Substitutions in a minibinder against RadC

The target was the DNA repair protein RadC from Bacilli, and the sequence used may represent a single domain of it. The binding site was mostly helical, with adjoining loops, and presented both hydrophobic and charged side chains.

Target sequence: MQPIFEVLRIKQEIREVSASFVVHKIYNPKNVAELATAYIADEDREVFLVMMLNTKNEVVGLHRAHVGSLNASIVHPREVMKAAILNNAASIIVSHQHPSGDTTPSREDIEVTKRLAEAGKIIGIEVLDHVIVSYTGNYVSMKEKGYL

Starting minibinder, 94 residues: GKSREERRAERVERAKKLFKILRELLREAEEGEDASEEDSDEGYYMYARLQRILPDFLDAIDDIDNEEIAERRLERVEKRLEEYAASAEAAASQ

A model of the two together, with the target as the first chain:
Amino acid sequence: MQPIFEVLRIKQEIREVSASFVVHKIYNPKNVAELATAYIADEDREVFLVMMLNTKNEVVGLHRAHVGSLNASIVHPREVMKAAILNNAASIIVSHQHPSGDTTPSREDIEVTKRLAEAGKIIGIEVLDHVIVSYTGNYVSMKEKGYL
Amino acid sequence: GKSREERRAERVERAKKLFKILRELLREAEEGEDASEEDSDEGYYMYARLQRILPDFLDAIDDIDNEEIAERRLERVEKRLEEYAASAEAAASQ
């Protein structure tokens, strides 16, 4: 006898972390770098992290966006903003690592930062910062550098 | 004649208005899906259809400075939202 199985729909899901959800309040770029380093700095390729914030600047969700595999392209603003919209973010902070350990922003890093900022203005989800991290513990805030 | 800057500002305002509509529809569809703990398939499919429109909108605003591309993409988004609304109305009237 075979039971009838209900096919579960695939939908976006917020995963609990361990036995509790730890809320990270962001006060400065160092807080961002600490969170990003814990999540992505060990990757052997560029991983782009989207931090979704509520109105109190608390990180309430994380999304790992994939960097384009064929051309080492920077993530498209479309992918970042889709995640922010579907998770009802009030604002976002983005971060990625340079596996080389050199956190100097590339031209592409600067360009994507400006494109994200413009998209955020149109949709009403502000991009507060873009923080480049590395396994060395160094980081660069694009906002502190004046690119935002 | 309008200047390039004036036409761009109008395109941005058009995009903002479209996004308000899209965001409201996404929230309504998401609430219907989440509220249906009894596993209504209709809410899931309507939400998924709206999510497929979102990439086109986001591409339009990424290309907002390219008048020909941005206007074409915004027109496509408007058409798809109209088709969505027609489908939603037909489903509700059964």
């Amino acid at each position: 006898m075979q039971p009838i199985f209900e096919v579960l729909r695939i939908k976006q899901e917020i995963r609990e972390v361990s036995a509790s959800f730890v809320v990270h309040k962001i006060y400065n770029p160092k807080n961002v770098a600490e969170l990003a380093t814990a999540y992505i700095a060990d990757e052997d390729r560029e991983v782009f992290l989207v931090m979704m914030l509520n109105t109190k600047n608390e990180v309430v969700g994380l999304h790992r966006a994939h960097v384009g595999s064929l051309n080492a392209s920077i993530v498209h603003p479309r992918e970042v903003m889709k995640a922010a919209i579907l998770n009802n973010a009030a604002s976002i902070i983005v971060s990625h690592q340079h596996p080389s350990g050199d956190t100097t922003p590339s031209r592409e890093d600067i360009e994507v930062t400006k494109r994200l900022a413009e998209a955020g203005k149109i949709i009403g989800i502000e991009v507060l910062d873009h923080v480049i991290v590395s396994y060395t513990g160094n980081y660069v805030s694009m906002k502190e550098k004046g690119y935002l | 004649g309008k200047s390039r800057e004036e036409r761009r500002a109008e395109r941005v305002e058009r995009a903002k208005k479209l996004f308000k509509i899209l965001r409201e529809l996404l929230r309504e569809a998401e609430e219907g899906e989440d509220a249906s703990e009894e596993d209504s398939d209709e809410g899931y499919y309507m939400y998924a259809r709206l999510q497929r429109i979102l990439p086109d909108f986001l591409d339009a605003i990424d290309d907002i400075d390219n008048e020909e591309i941005a206007e074409r993409r915004l027109e496509r988004v408007e058409k798809r939202l109209e088709e969505y609304a027609a489908s939603a109305e037909a489903a509700a009237s059964q």

All structures and binding outcomes described here were predicted by computation, and none was measured.

The first variant, F19→E, scored far below the starting design. In the binder's first helix, F19 had rested against target I85 and I123, and with glutamate there, no reliable binding pose was found. Burying a charge against these isoleucines was probably too costly.

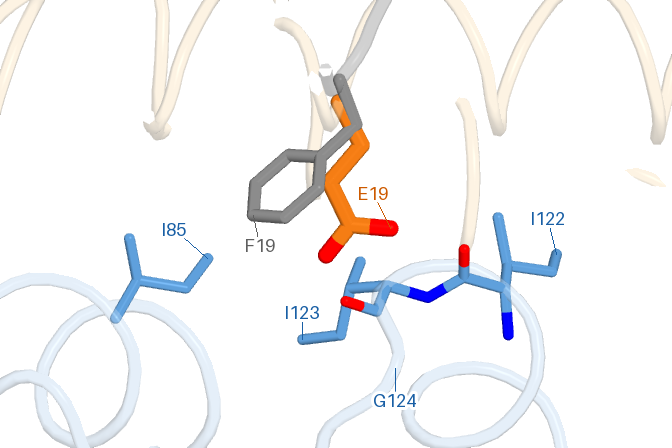
F19→E overlaid on the earlier pose near target I85, I122, I123 and G124, with the old side chain gray, the new one orange and target residues blue. These views use one predicted model apiece and draw its polar contacts as dashes; the text goes by what most predictions agree on, which may be fewer bonds.

R8→K, also in the first helix, scored about level with the starting design and was not kept. Lysine preserved the salt bridge to target E118, suggesting that either positive side chain could serve. Binder D65 also came near the like charge of that glutamate.

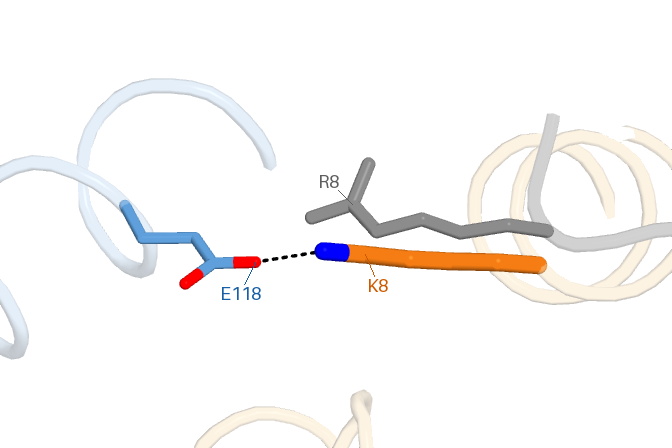
R8→K beside target E118.

Y44→W, Y47→K and Q51→K, in the second helix, were together computed to be strongly unfavorable. Y44 had lain against target R9, while Y47 and Q51 had grazed target L86. The variant could not be placed with confidence. Added lysines may have suited this partly basic surface poorly, but their effect could not be separated from the tryptophan's.

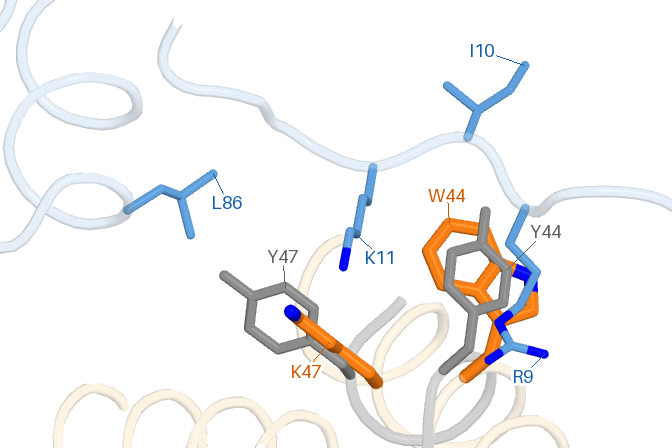
Y44→W and Y47→K overlaid on the earlier pose, with target R9, I10, K11 and L86.

With R27→Q, E30→K and E33→I in the first helix, the design was expected to be a stronger binder, and it became the running best. R27 and E30 had only brushed target N88, and none of the new residues held a steady target contact. Elsewhere, binder F57 gained packing against target I123. The contacts did not reveal which substitution mattered.

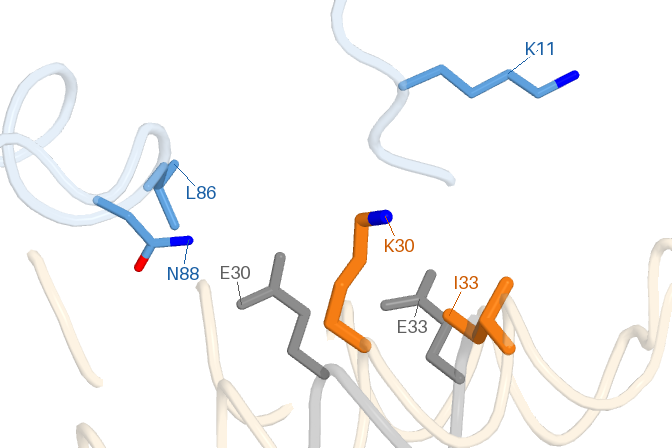
E30→K and E33→I, with target K11, L86 and N88.

D62→L, in the second helix, was computed to be roughly neutral and was not carried forward. A salt bridge to target R115 gave way to packing against target P77, R78, R115 and A119, plus a backbone hydrogen bond with R115. Binder L58 and D59 lost some packing, so gains and losses may have cancelled.

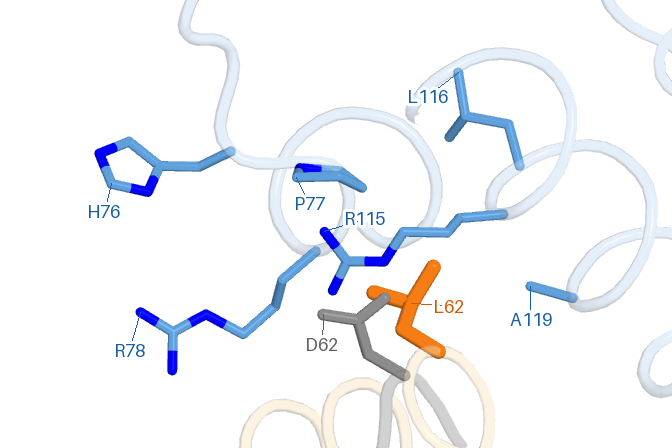
D62→L among target H76, P77, R78, R115, L116 and A119.

The combination of Q51→D, P55→R and I61→P scored far below the running best. In that design, Q51 had packed against target I10 and L86, P55 had skimmed target R78, and I61 had met target A119 and I122. No dependable pose emerged for the variant. Proline may have disrupted the second helix, and arginine may have repelled target R78, though neither was tested alone.

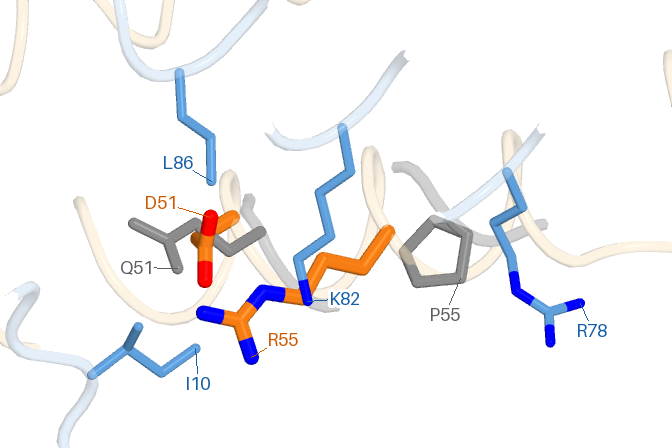
P55→R and Q51→D overlaid on the earlier pose, with target I10, R78, K82 and L86.

A variant carrying A15→Q, D41→P and L58→F was expected to be a much weaker binder. Position 15 stayed in slight contact with target I122, while proline removed D41's salt bridge to target R9. L58 had nestled among target R78, M81, K82 and I85; the larger ring left K82 and reached target P77 and I123. Binder R8 lost its salt bridge and L54 some packing, so the harm may have had several sources.

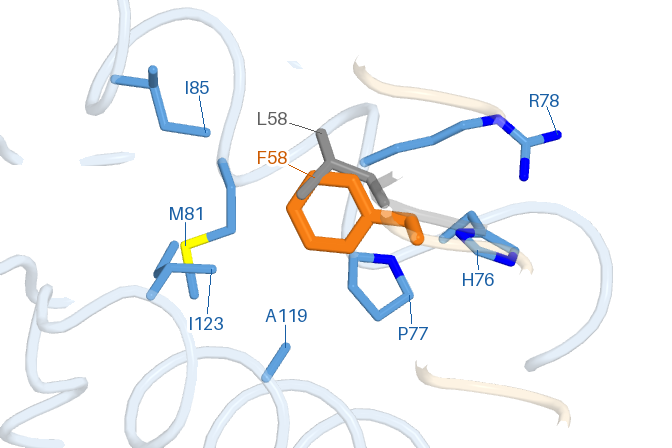
L58→F among target H76, P77, R78, M81, I85, A119 and I123.

V12→I, Y45→S and D62→L scored about the same as the running best and were set aside. Binder I12 packed more fully against target I122 than valine had, while position 45 made no lasting contact in either form. L62 again traded a salt bridge for packing, and binder D63 took over the pairing with target R115, possibly compensating.

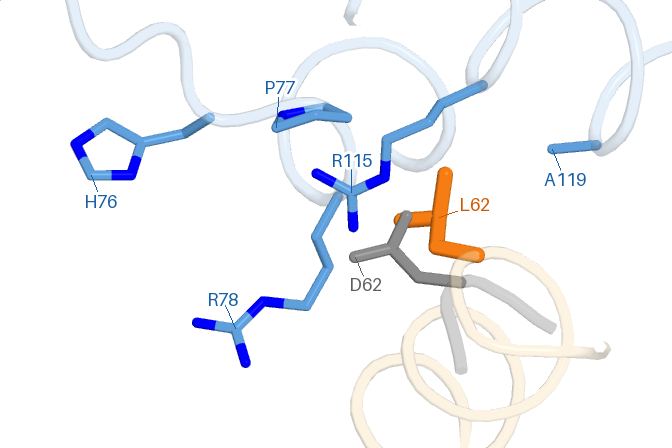
D62→L with target H76, P77, R78, R115 and A119.

On its own, D59→W in the second helix was computed to be unfavorable. Tryptophan still lay against target R78 but could not reproduce the aspartate's salt bridge, and binder L58 lost its packing with target M81 and I85. New links from binder D62 to target R78 and from binder Q27 to target N88 apparently did not make up the difference.

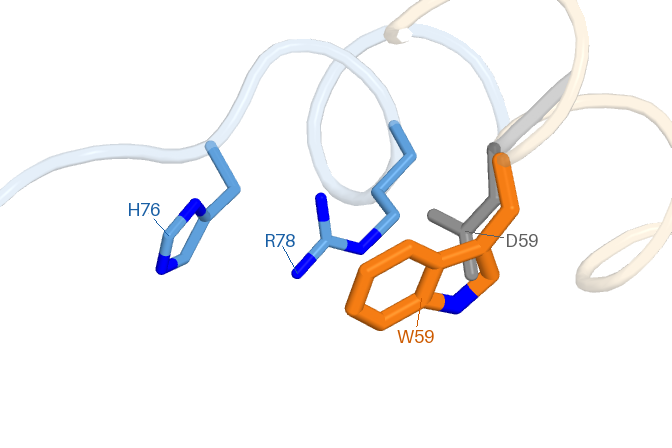
D59→W beside target H76 and R78.

Together, Y47→D, P55→Q and I61→M scored far below the running best. Positions 47 and 55 made only glancing contacts before and after, and methionine kept I61's contact with target I122 but lost A119. The binder shifted, bringing its Y45 against target R9 and K11 and pairing its Y44 backbone with that of target Q12. The new placement may have fitted less well, but no single substitution could be blamed.

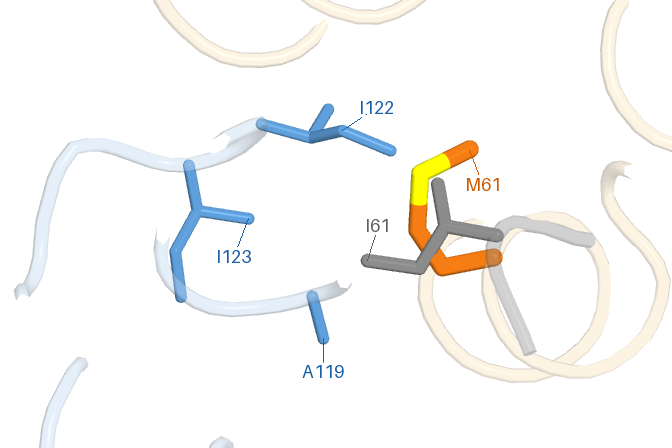
I61→M with target A119, I122 and I123.

The single substitution L58→E was expected to give a far weaker binder. Leucine had reached from the second helix to target M81 and I85, flanked by target R78 and K82, whereas the glutamate variant had no convincing pose. Despite the positive charges nearby, this position appeared to need a hydrophobic side chain.

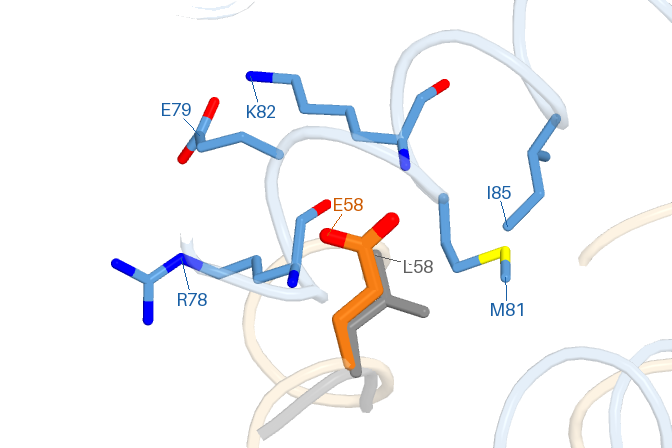
L58→E overlaid on the earlier pose, with target R78, E79, M81, K82 and I85.

Q51→M, L54→N and I64→L were computed to be highly unfavorable as a set. Q51 had contacted target I10 and L86, L54 had covered target K82, I85 and L86, and the loop residue I64 had scarcely reached target E118. The complex could no longer be modelled reliably. Placing polar asparagine against a hydrophobic surface was a plausible cause, though it was not isolated.

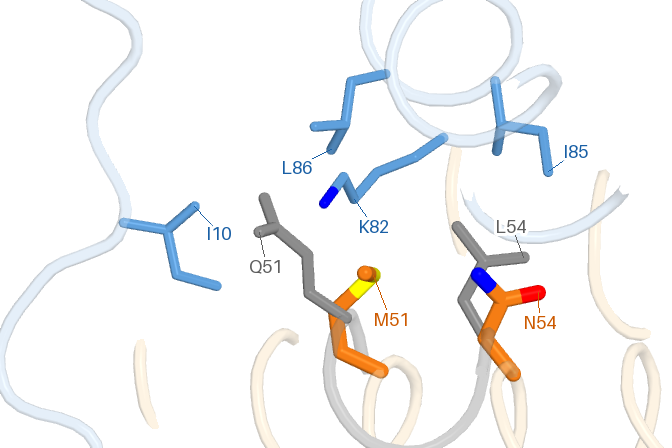
L54→N and Q51→M, with target I10, K82, I85 and L86.

The variant with F19→L, Y44→I and I61→F scored far below the running best. L19 retained the contacts with target I85 and I123, but position 44 moved from target R9 to V7, and position 61 exchanged target A119 for I123. The binder settled differently, gaining contacts through R23 and L26 while losing those of R8, K16 and F57. All the new side chains were hydrophobic, which suggested that shape mattered as well.

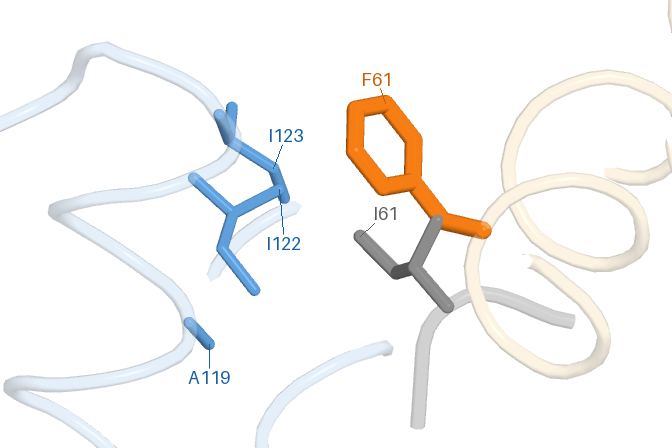
I61→F with target A119, I122 and I123.

P55→D was computed to be favorable and joined the running best. Where proline had only grazed target R78, aspartate packed against target R78 and K82 and formed a salt bridge with K82. Binder Q51 also reached that lysine, although binder L54 lost target L86 and binder F57 lost target I123. The complementary charge probably helped, and removing a proline may also have steadied the second helix.

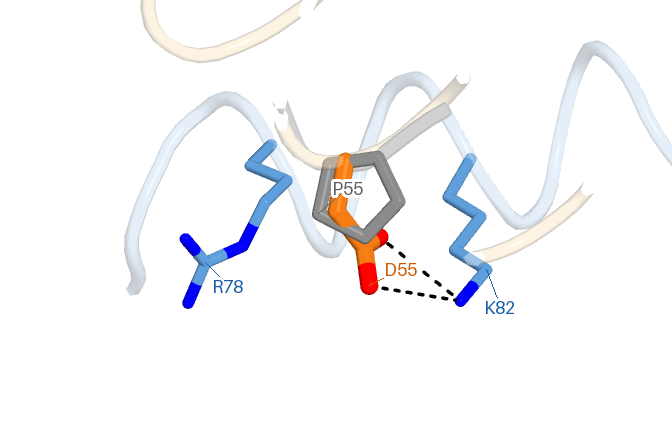
P55→D beside target R78 and K82.

Adding A15→K, F19→Y and D39→Y was expected to make a much weaker binder than the new running best. K15 packed against target I122, which alanine had hardly reached, and Y19 kept the contacts with target I85 and I123. Loop position 39 lost its light contact with target R9 and K11, and binder R8 lost its salt bridge to target E118. That loss, or a hydroxyl near the isoleucines, may have contributed, but the contacts did not fully explain so large a drop.

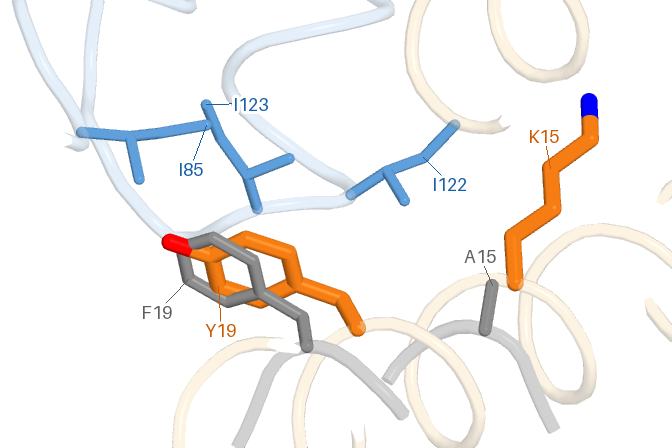
F19→Y and A15→K, with target I85, I122 and I123.

The best design overall carried R27→Q, E30→K, E33→I and P55→D. It scored far above the starting design, and its interface was predicted with confidence.

Final sequence: GKSREERRAERVERAKKLFKILRELLQEAKEGIDASEEDSDEGYYMYARLQRILDDFLDAIDDIDNEEIAERRLERVEKRLEEYAASAEAAASQ

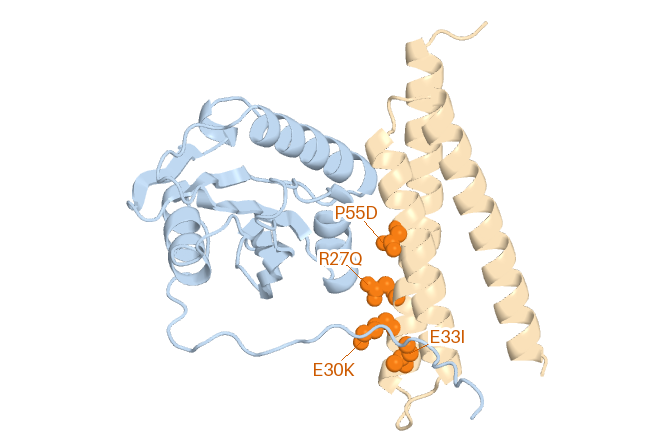
The final complex, with the target pale blue, the binder pale orange and the side chains changed from the start as orange spheres.

Against this target, the predictions favored a closely fitted hydrophobic center: binder F19 on target I85 and I123, binder L54 and L58 around target I85 and M81, and binder I61 on target A119 and I122. Around it, they favored complementary charges, with binder D55, D59 and D41 paired with target K82, R78 and R9, respectively, and arginine or lysine at binder position 8 facing target E118. Position 62 accepted either aspartate or leucine. Binder K16, Y44, A48 and Q51 added packing, and Q27 hydrogen-bonded to target N88 in the final model, though their separate contributions were not established.

The predictions argued most directly against negative charge at binder positions 19 and 58, and against trading D59's salt bridge for aromatic bulk. New prolines in the second helix, added positive charge near the target's basic residues and reshaped central side chains were also disfavored, although that evidence came only from combined substitutions.